# Antibody Fv variants against the proteinase inhibitor of Dickeya chrysanthemi

The target is the proteinase inhibitor from Dickeya chrysanthemi.

Target sequence: SSLRLPSAAELSGQWVLSGAEQHCDIRLNTDVLDGTTWKLAGDTACLQKLLPEAPVGWRPTPDGLTLTQADGSAVAFFSRNRDRYEHKLVDGSVRTLKKKA

Starting Fv, numbered sequentially along each chain: VH: QVQLQQSGPRLVRPSQTLSLTCAISGDSGSKRLRVWSWIRQSPSRGLEWLGRTMYYRKWYNDYAVSVKSRITVNPDTSRNQFTLQLNSVTPEDTALYYCARDGGGYGVVYFEGFDYWGQGTLVTVSS VL: QSALTQPASVSGSPGQSITISCTGTSSDAGRLYLVNWYQQHPDKAPKVLLYEDFVRRSGVSSRFSGSKSGNTASLTISGLQAEDQADYHCSSYASNNILVFGGGTKLTVL

Computed backbone of the complex, before any changes:
Amino acid sequence: SSLRLPSAAELSGQWVLSGAEQHCDIRLNTDVLDGTTWKLAGDTACLQKLLPEAPVGWRPTPDGLTLTQADGSAVAFFSRNRDRYEHKLVDGSVRTLKKKA
Amino acid sequence: QVQLQQSGPRLVRPSQTLSLTCAISGDSGSKRLRVWSWIRQSPSRGLEWLGRTMYYRKWYNDYAVSVKSRITVNPDTSRNQFTLQLNSVTPEDTALYYCARDGGGYGVVYFEGFDYWGQGTLVTVSS
Amino acid sequence: QSALTQPASVSGSPGQSITISCTGTSSDAGRLYLVNWYQQHPDKAPKVLLYEDFVRRSGVSSRFSGSKSGNTASLTISGLQAEDQADYHCSSYASNNILVFGGGTKLTVL
């Protein structure tokens, strides 16, 4: 498979993190957070409903998109599936990241 | 500082159960969900991931296909430990056994690699 | 057989660059997914160098870099030093949360 690494500019903008009955707006910024990660903005309380910790950063990878803590460590990895990114939990439930039009 | 201290027997007879314990220190109070694994290493097979236990609202386990019918990995939160049980061992189970921590994920396969390892326990399966 | 194929050995001279490959097998359904790289010196546990195909763990020298193309991942060590002599292992996640390792590569620095 092709594993072109998308640029941060290409993926930046407004996104929605979704799971079951909850939606959280986030912005993927191109301001540098640490090394190869960029800043993420969003409502902490909303994000904590869908993820064990609220991320504050992000990075693109060949296989998908990672949301990170301030030090660049991963909070959640989302696999690329066409126009959306999916984070599958061990219980089978899914969290989805999708860029707003 | 996170430390993983292993204990358990070094010699096990064929057909018996291999049991190892991994005691965890220095990880209390962490907010990250942690994944605890057993990995073994032998000259013929190299590194071989055996299985893991992880907590996400309840405990989940995943096991390598090659040992799935014989393996159990159990957490023991009261003692801050986790254990390996491998049933019906044969000489092919002779290996250096490690416990290890993955840097954590939230219920997915994704991890930052095994950042802390136990000291290793060489287990010989022999009559 | 290992689920991931690595060369058994590679060698290089101090100052040179070397590359170690890691290729998925048929049991991996043709995918190589979230590759990690580990360095292991004799009588020591492995140490993670890279994860997520190319992300360096904190404290790991920029001389170590990773890449992935198709079903092959590569670890490149530039400016080779004597202490780089070690075994190197790749790992990948197969379907259903299963982790697999490559067979390992012994790097000799001549």

All structures and binding effects here are model predictions, and experiments might show something different.

## Candidate 1

The heavy chain changes from Y to M at position 110, in CDR-H3, where the tyrosine rests against target A74 and F77. Computed binding stays about level, and the edit is not kept. Methionine covers the same residues and adds target A76, suggesting that a flexible hydrophobic side chain can stand in for the ring.

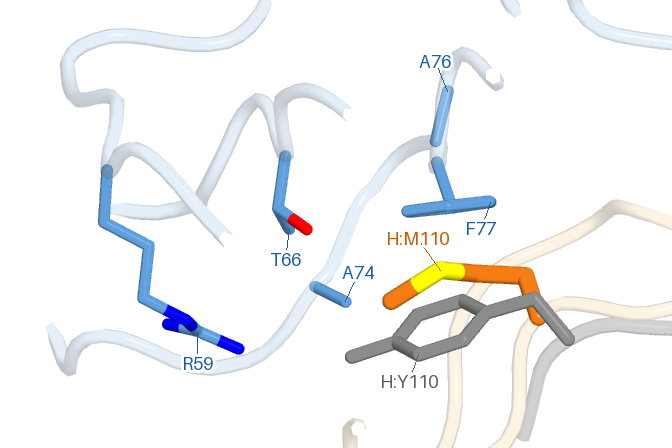
Heavy Y to M at position 110, with the old side chain gray, the new one orange, and target residues, including A74, A76 and F77, blue. Dashes in these pictures mark polar contacts in a single prediction; a bond that most other predictions lack is treated as absent in the text.

## Candidate 2

Light Y33, in CDR-L1, lies against target D63 and F77 and hydrogen-bonds to S79. The edit, Y to K at position 33, is predicted to make little difference and is dropped. Lysine keeps the hydrogen bond but gives up the packing, a loss that a new salt bridge between heavy R32 and target E53 may offset.

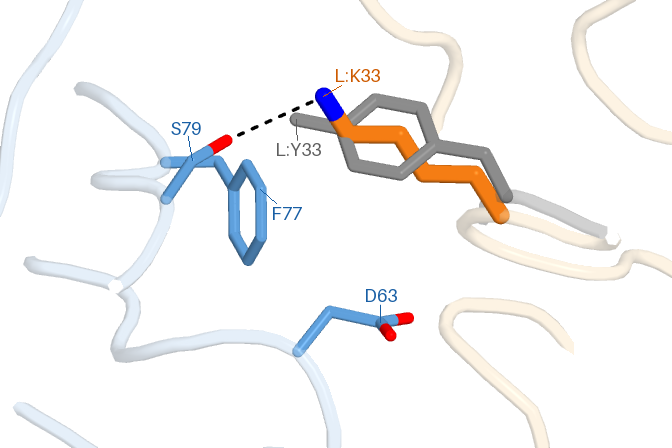
Light Y to K at position 33, with target D63, F77 and S79.

## Candidate 3

The heavy chain changes from E to S at position 112. This CDR-H3 glutamate contacts target S73 and A74 and hydrogen-bonds to the A74 backbone. The candidate is predicted to bind about as well as the start, which is retained. Serine makes no lasting contact, but heavy R32 pairs with target E53 and may compensate.

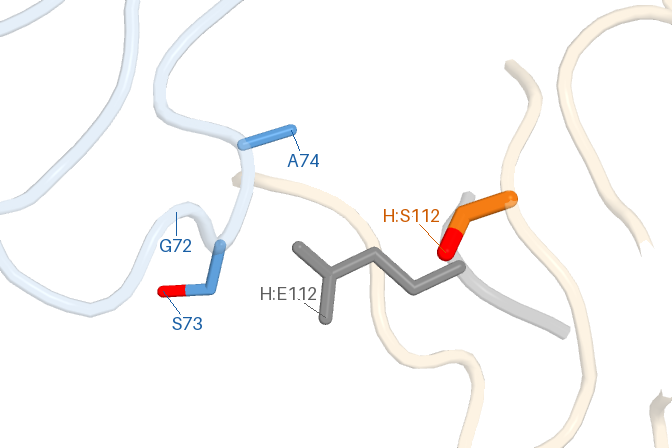
Heavy E to S at position 112, with target G72, S73 and A74.

## Candidate 4

Light L34, in CDR-L1, sits against target F77, and its backbone hydrogen-bonds to target D63. Changing L to Y at position 34 is predicted to impair binding, so leucine stays. Tyrosine still reaches F77, but the backbone bond disappears. The larger ring probably shifts the loop away from D63.

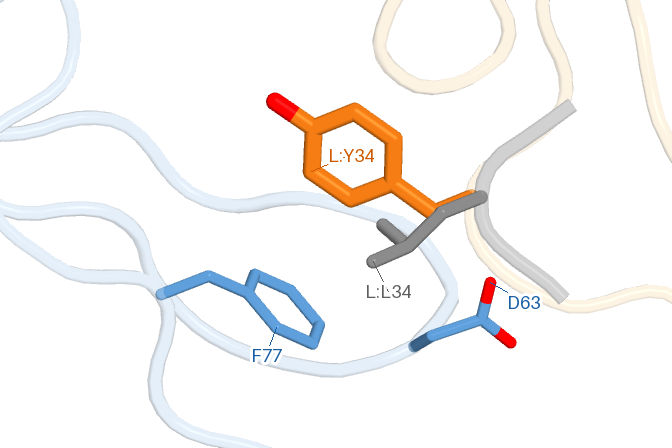
Light L to Y at position 34, with target D63 and F77.

## Candidate 5

The light chain changes from F to M at position 54, in CDR-L2, where the ring touches target L5 and P62. Computed binding goes up, making this the best design so far. Methionine keeps both partners, and heavy Y106 gains a hydrogen bond to target Q69. A flexible side chain may fit these target loops more easily, although the local contacts show no clear cause.

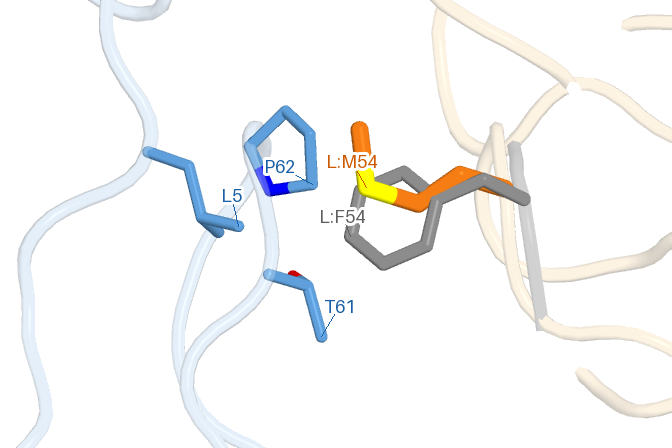
Light F to M at position 54, with target L5, T61 and P62.

## Candidate 6

The heavy chain changes from Y to G at position 106. This CDR-H3 tyrosine spans target P52, E53, Q69, A74 and V75, hydrogen-bonding to Q69 and, backbone to backbone, to V75. Predicted binding is essentially unchanged, and the edit is set aside. Glycine bonds to Q69 through its backbone, while heavy V108 takes up the pairing with V75, so rearrangement may cover for the missing ring.

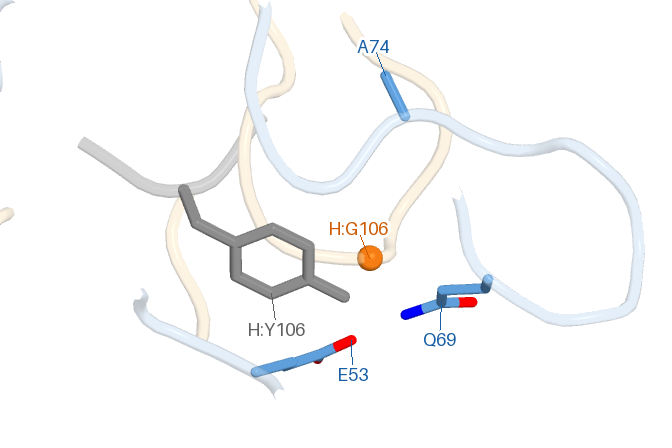
Heavy Y to G at position 106, with the old binder overlaid on the new pose near target E53, Q69 and A74.

## Candidate 7

The heavy chain takes Y to G at position 106 together with V to S at position 108. The tyrosine covers the target patch around P52 and V75, and the valine touches target H87. The pair is expected neither to help nor to hurt and is not kept. Both new residues only graze the target. Contacts gained elsewhere, including heavy R32 against target Q69, may make up the difference.

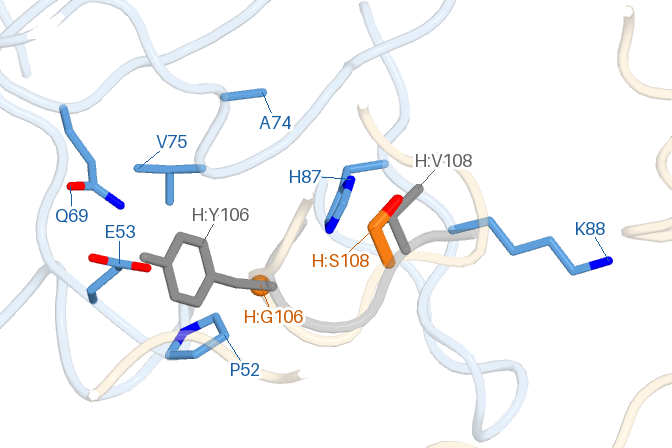
Heavy Y to G at position 106 and V to S at position 108, with target residues including P52, V75 and H87.

## Candidate 8

Heavy V109, in CDR-H3, only brushes target V90. With V to E at position 109, computed binding holds steady, and valine is retained. Glutamate forms a salt bridge with target K88, but heavy Y106 loses its contact with target E53 and its bond to Q69, possibly cancelling the benefit.

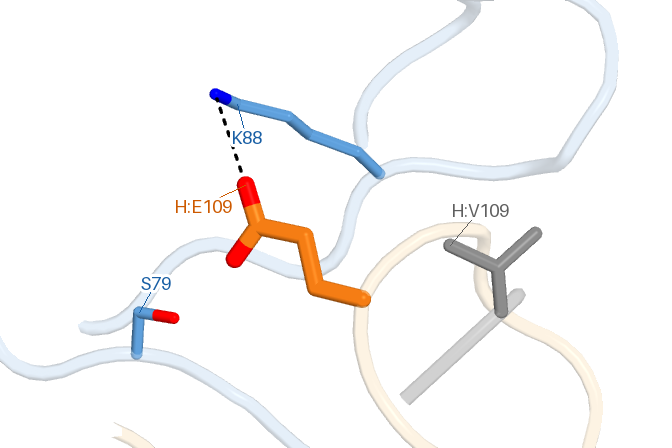
Heavy V to E at position 109, with the old binder overlaid on the new pose near target S79 and K88.

## Candidate 9

The heavy chain changes from V to P at position 108, where valine meets target H87. The complex is predicted to be about equally stable, and the edit is dropped. Proline lies along target K88, L89 and V90. Losses elsewhere, including the salt bridge from heavy R57 to target D91, may balance this packing.

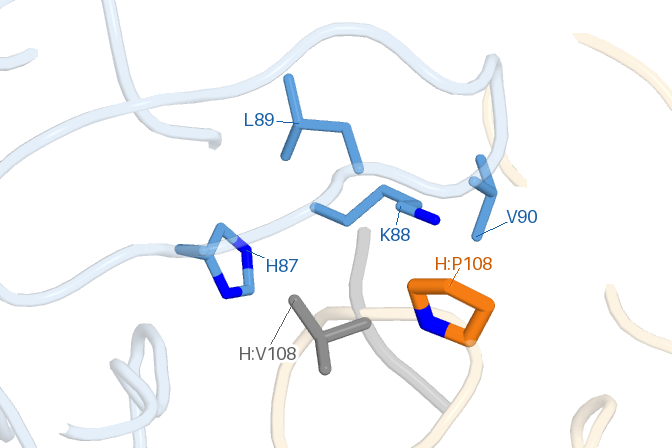
Heavy V to P at position 108, with target H87, K88, L89 and V90.

## Candidate 10

This candidate combines heavy L to V at position 33 with light Y to L at position 33. The heavy leucine, in CDR-H1, skims target V90, while the light tyrosine contacts target D63, F77 and S79. The candidate is predicted to bind slightly better, and both edits are carried forward. Heavy V33 has no stable contact, and light L33 keeps D63 and F77. Leucine seems sufficient for that patch, but this comparison cannot credit either edit alone.

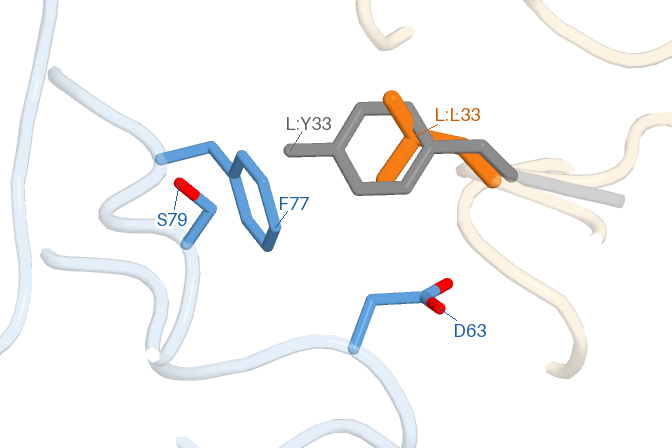
Light Y to L at position 33, with target D63, F77 and S79.

## Candidate 11

The heavy chain reverts from V to L at position 33, where valine has no persistent target partner. Computed binding hardly moves, and valine stays. Leucine also fails to engage the target, which suggests that the small gain in candidate 10 owes more to the light-chain edit.

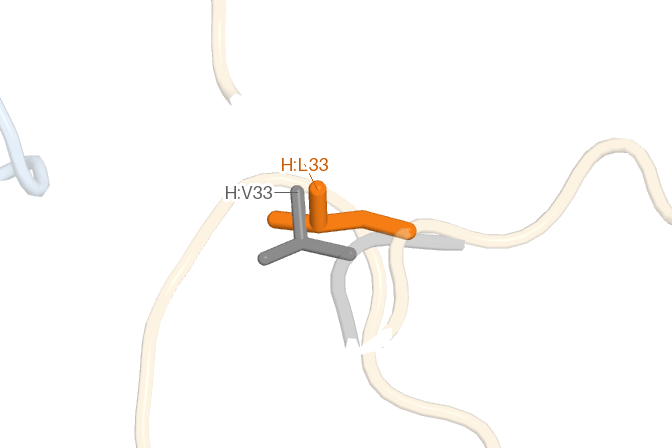
Heavy V to L at position 33, with no target residue near enough to show.

## Candidate 12

The heavy chain again takes Y to G at position 106, where the ring now rests on target P52 and E53. The edit is predicted to destabilize the complex and is rejected. Glycine makes only glancing contact, and heavy F111 leaves target F77. Unlike in candidate 6, rearrangement apparently fails to replace the ring, despite a new backbone bond between heavy G107 and target V75.

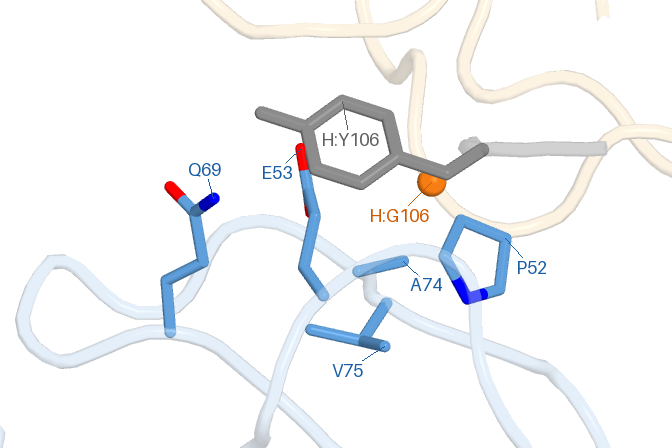
Heavy Y to G at position 106, with target P52, E53, Q69, A74 and V75.

## Candidate 13

Light I98, in CDR-L3, makes no sustained contact with the target. Changing I to R at position 98 leaves predicted binding much the same, and the edit is not adopted. Arginine finds no partner either, probably because the position lies outside the interface.

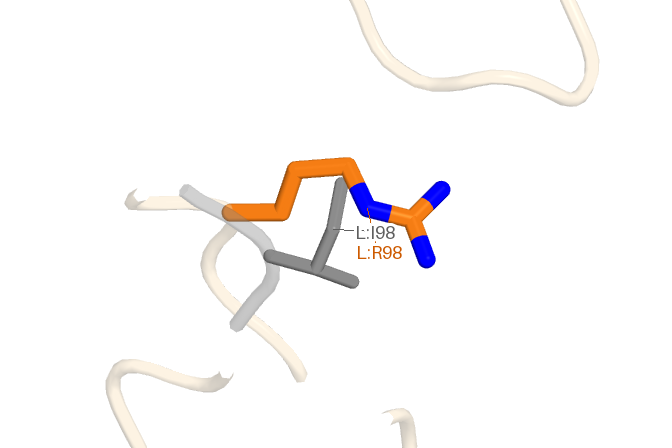
Light I to R at position 98, with no target residue near enough to show.

## Candidate 14

The heavy chain changes from V to S at position 108, where valine leans on target H87. The edit is predicted to improve binding and joins the best design so far. Serine itself touches the target only lightly, but neighboring heavy V109 now packs against target K88 and L89 and forms a backbone hydrogen bond with K88. A small polar residue may let the loop settle along this strand. Candidate 7 shows no such gain, but it has an earlier background and lacks heavy Y106.

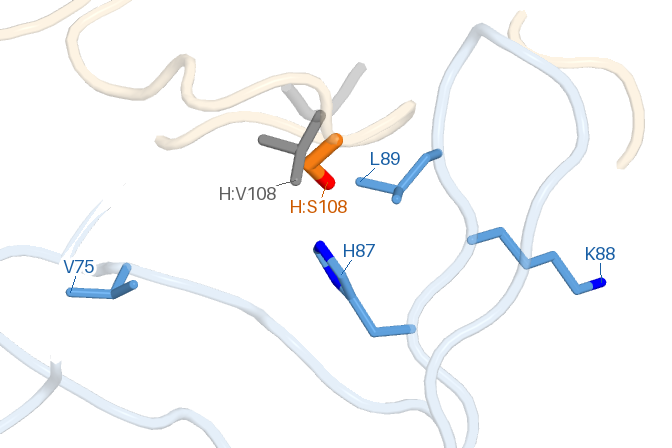
Heavy V to S at position 108, with target V75, H87, K88 and L89.

## Candidate 15

The light chain reverts from M to F at position 54, where methionine contacts target L5 and P62. Computed binding is about the same, and methionine stays. Phenylalanine only brushes target P60 and P62, while heavy Y110 gains a possibly compensating bond to the target K88 backbone. The advantage of methionine in candidate 5 thus seems to depend on the surrounding design.

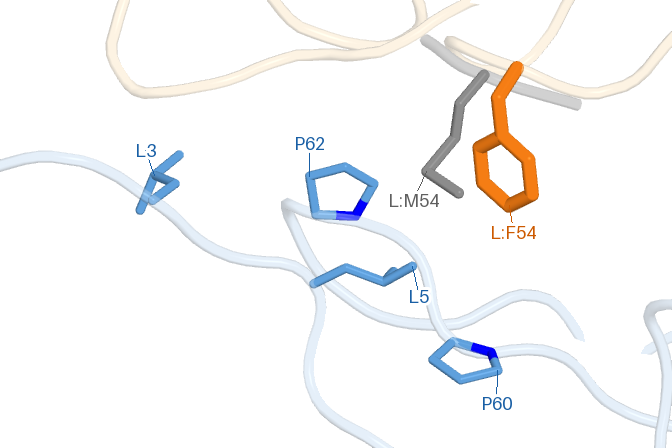
Light M to F at position 54, with target L3, L5, P60 and P62.

## Candidate 16

Heavy R32, in CDR-H1, hydrogen-bonds to the backbone of target A74. The edit R to N at position 32 is expected to hurt and is discarded. Asparagine bonds to target Q69 instead, heavy Y106 loses its own bond there, and heavy V109 loses its backbone pairing with target K88. The shorter, neutral side chain may therefore disturb the seating of CDR-H3.

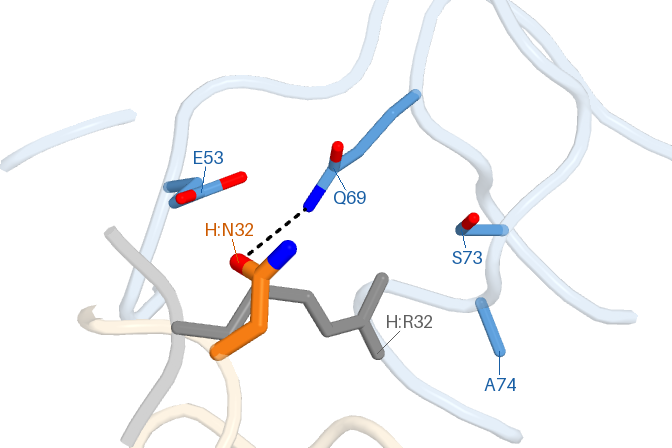
Heavy R to N at position 32, with target E53, Q69, S73 and A74.

## Candidate 17

Heavy K to R at position 31 accompanies light L to I at position 34. The CDR-H1 lysine grazes target E53, while the leucine contacts target F77 and bonds through its backbone to D63. Computed binding goes down, and neither edit is kept. Heavy R31 has no lasting contact, and light I34 keeps F77 but loses the D63 bond. That loss echoes candidate 4 and may reflect isoleucine's branching near the backbone, although the edits are not tested separately.

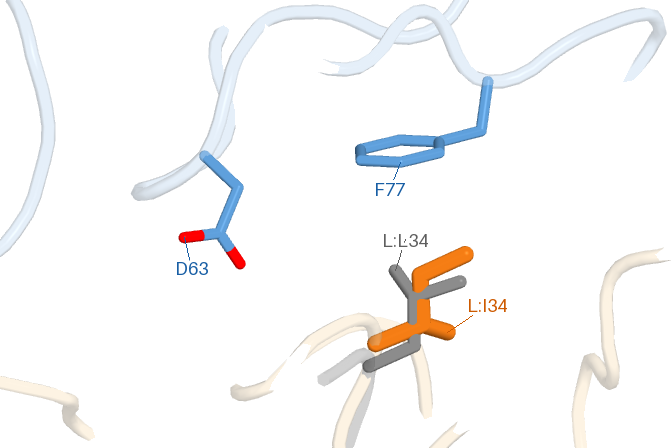
Light L to I at position 34, with target D63 and F77.

## Candidate 18

The light chain changes from D to T at position 53, in CDR-L2, where aspartate touches target P62 and lies near target D63. The edit is predicted to stabilize the complex and is carried forward. Threonine preserves the P62 contact and probably relieves repulsion between the aspartates. Elsewhere, heavy Y110 gains a bond to the target K88 backbone and light L33 packs against target F77, while heavy R32 loses its bond to target A74.

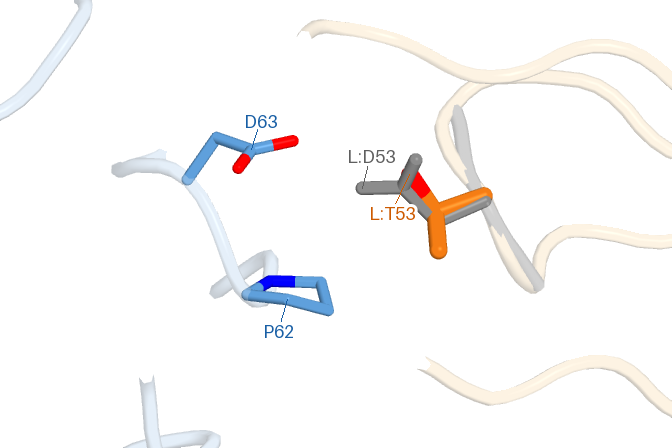
Light D to T at position 53, with target P62 and D63.

## Candidate 19

Heavy Y to G at position 106 is paired with light L to I at position 33. The tyrosine contacts target P52, E53 and V75 and bonds to Q69, and the leucine touches target D63 and F77. Predicted binding changes little, and neither edit is adopted. Glycine merely skims P52, and isoleucine keeps only F77. Heavy R32 gains contacts with target E53 and Q69, perhaps filling in for the ring.

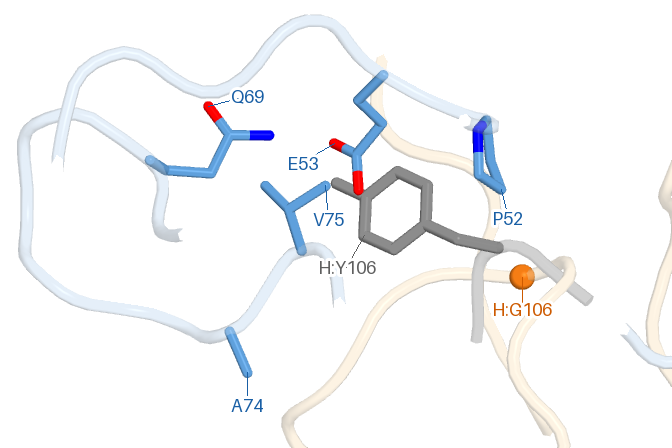
Heavy Y to G at position 106, with target P52, E53, Q69, A74 and V75.

## Final design

Candidate 18 is the best overall and is predicted to bind far better than the start. Its heavy chain carries L to V at position 33 and V to S at position 108. Its light chain carries Y to L at position 33, D to T at position 53 and F to M at position 54.

Final sequence: VH: QVQLQQSGPRLVRPSQTLSLTCAISGDSGSKRVRVWSWIRQSPSRGLEWLGRTMYYRKWYNDYAVSVKSRITVNPDTSRNQFTLQLNSVTPEDTALYYCARDGGGYGSVYFEGFDYWGQGTLVTVSS VL: QSALTQPASVSGSPGQSITISCTGTSSDAGRLLLVNWYQQHPDKAPKVLLYETMVRRSGVSSRFSGSKSGNTASLTISGLQAEDQADYHCSSYASNNILVFGGGTKLTVL

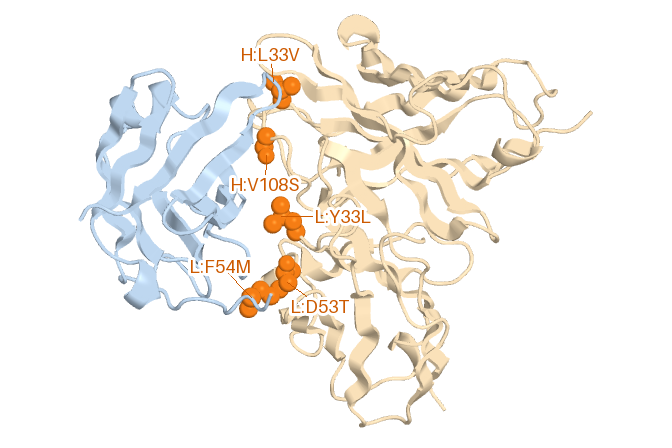
The final complex, with the target pale blue, the binder pale orange and side chains that differ from the start as orange spheres.

## What the target wants from a binder

The predictions favor a CDR-H3 that lies along target K88 to V90, held by backbone hydrogen bonds from heavy G107 and V109, with a small serine between them at position 108. Heavy M54, Y56 and Y60 pack around target V90, and heavy R57 pairs with target D91. Heavy position 110, beside target F77, accepts tyrosine or methionine in the starting design. Tyrosine is the safer choice at heavy position 106, since glycine is tolerated only in some backgrounds. At heavy position 32, the long, positive arginine is favored over asparagine, although its partners vary.

On the light chain, the predictions favor leucine at position 34, and more tentatively at position 33, against target D63 and F77. Neutral threonine suits position 53, and methionine at position 54 matches or exceeds phenylalanine against target L5 and P62. Light E52 and K68 supply complementary charges for target R59 and D63, respectively, though neither is varied here.

The predictions argue against an acidic side chain beside target D63 and against replacements for light L34 that cost its backbone hydrogen bond. An added salt bridge or extra packing is not expected to help when the rest of the interface gives up contacts in exchange.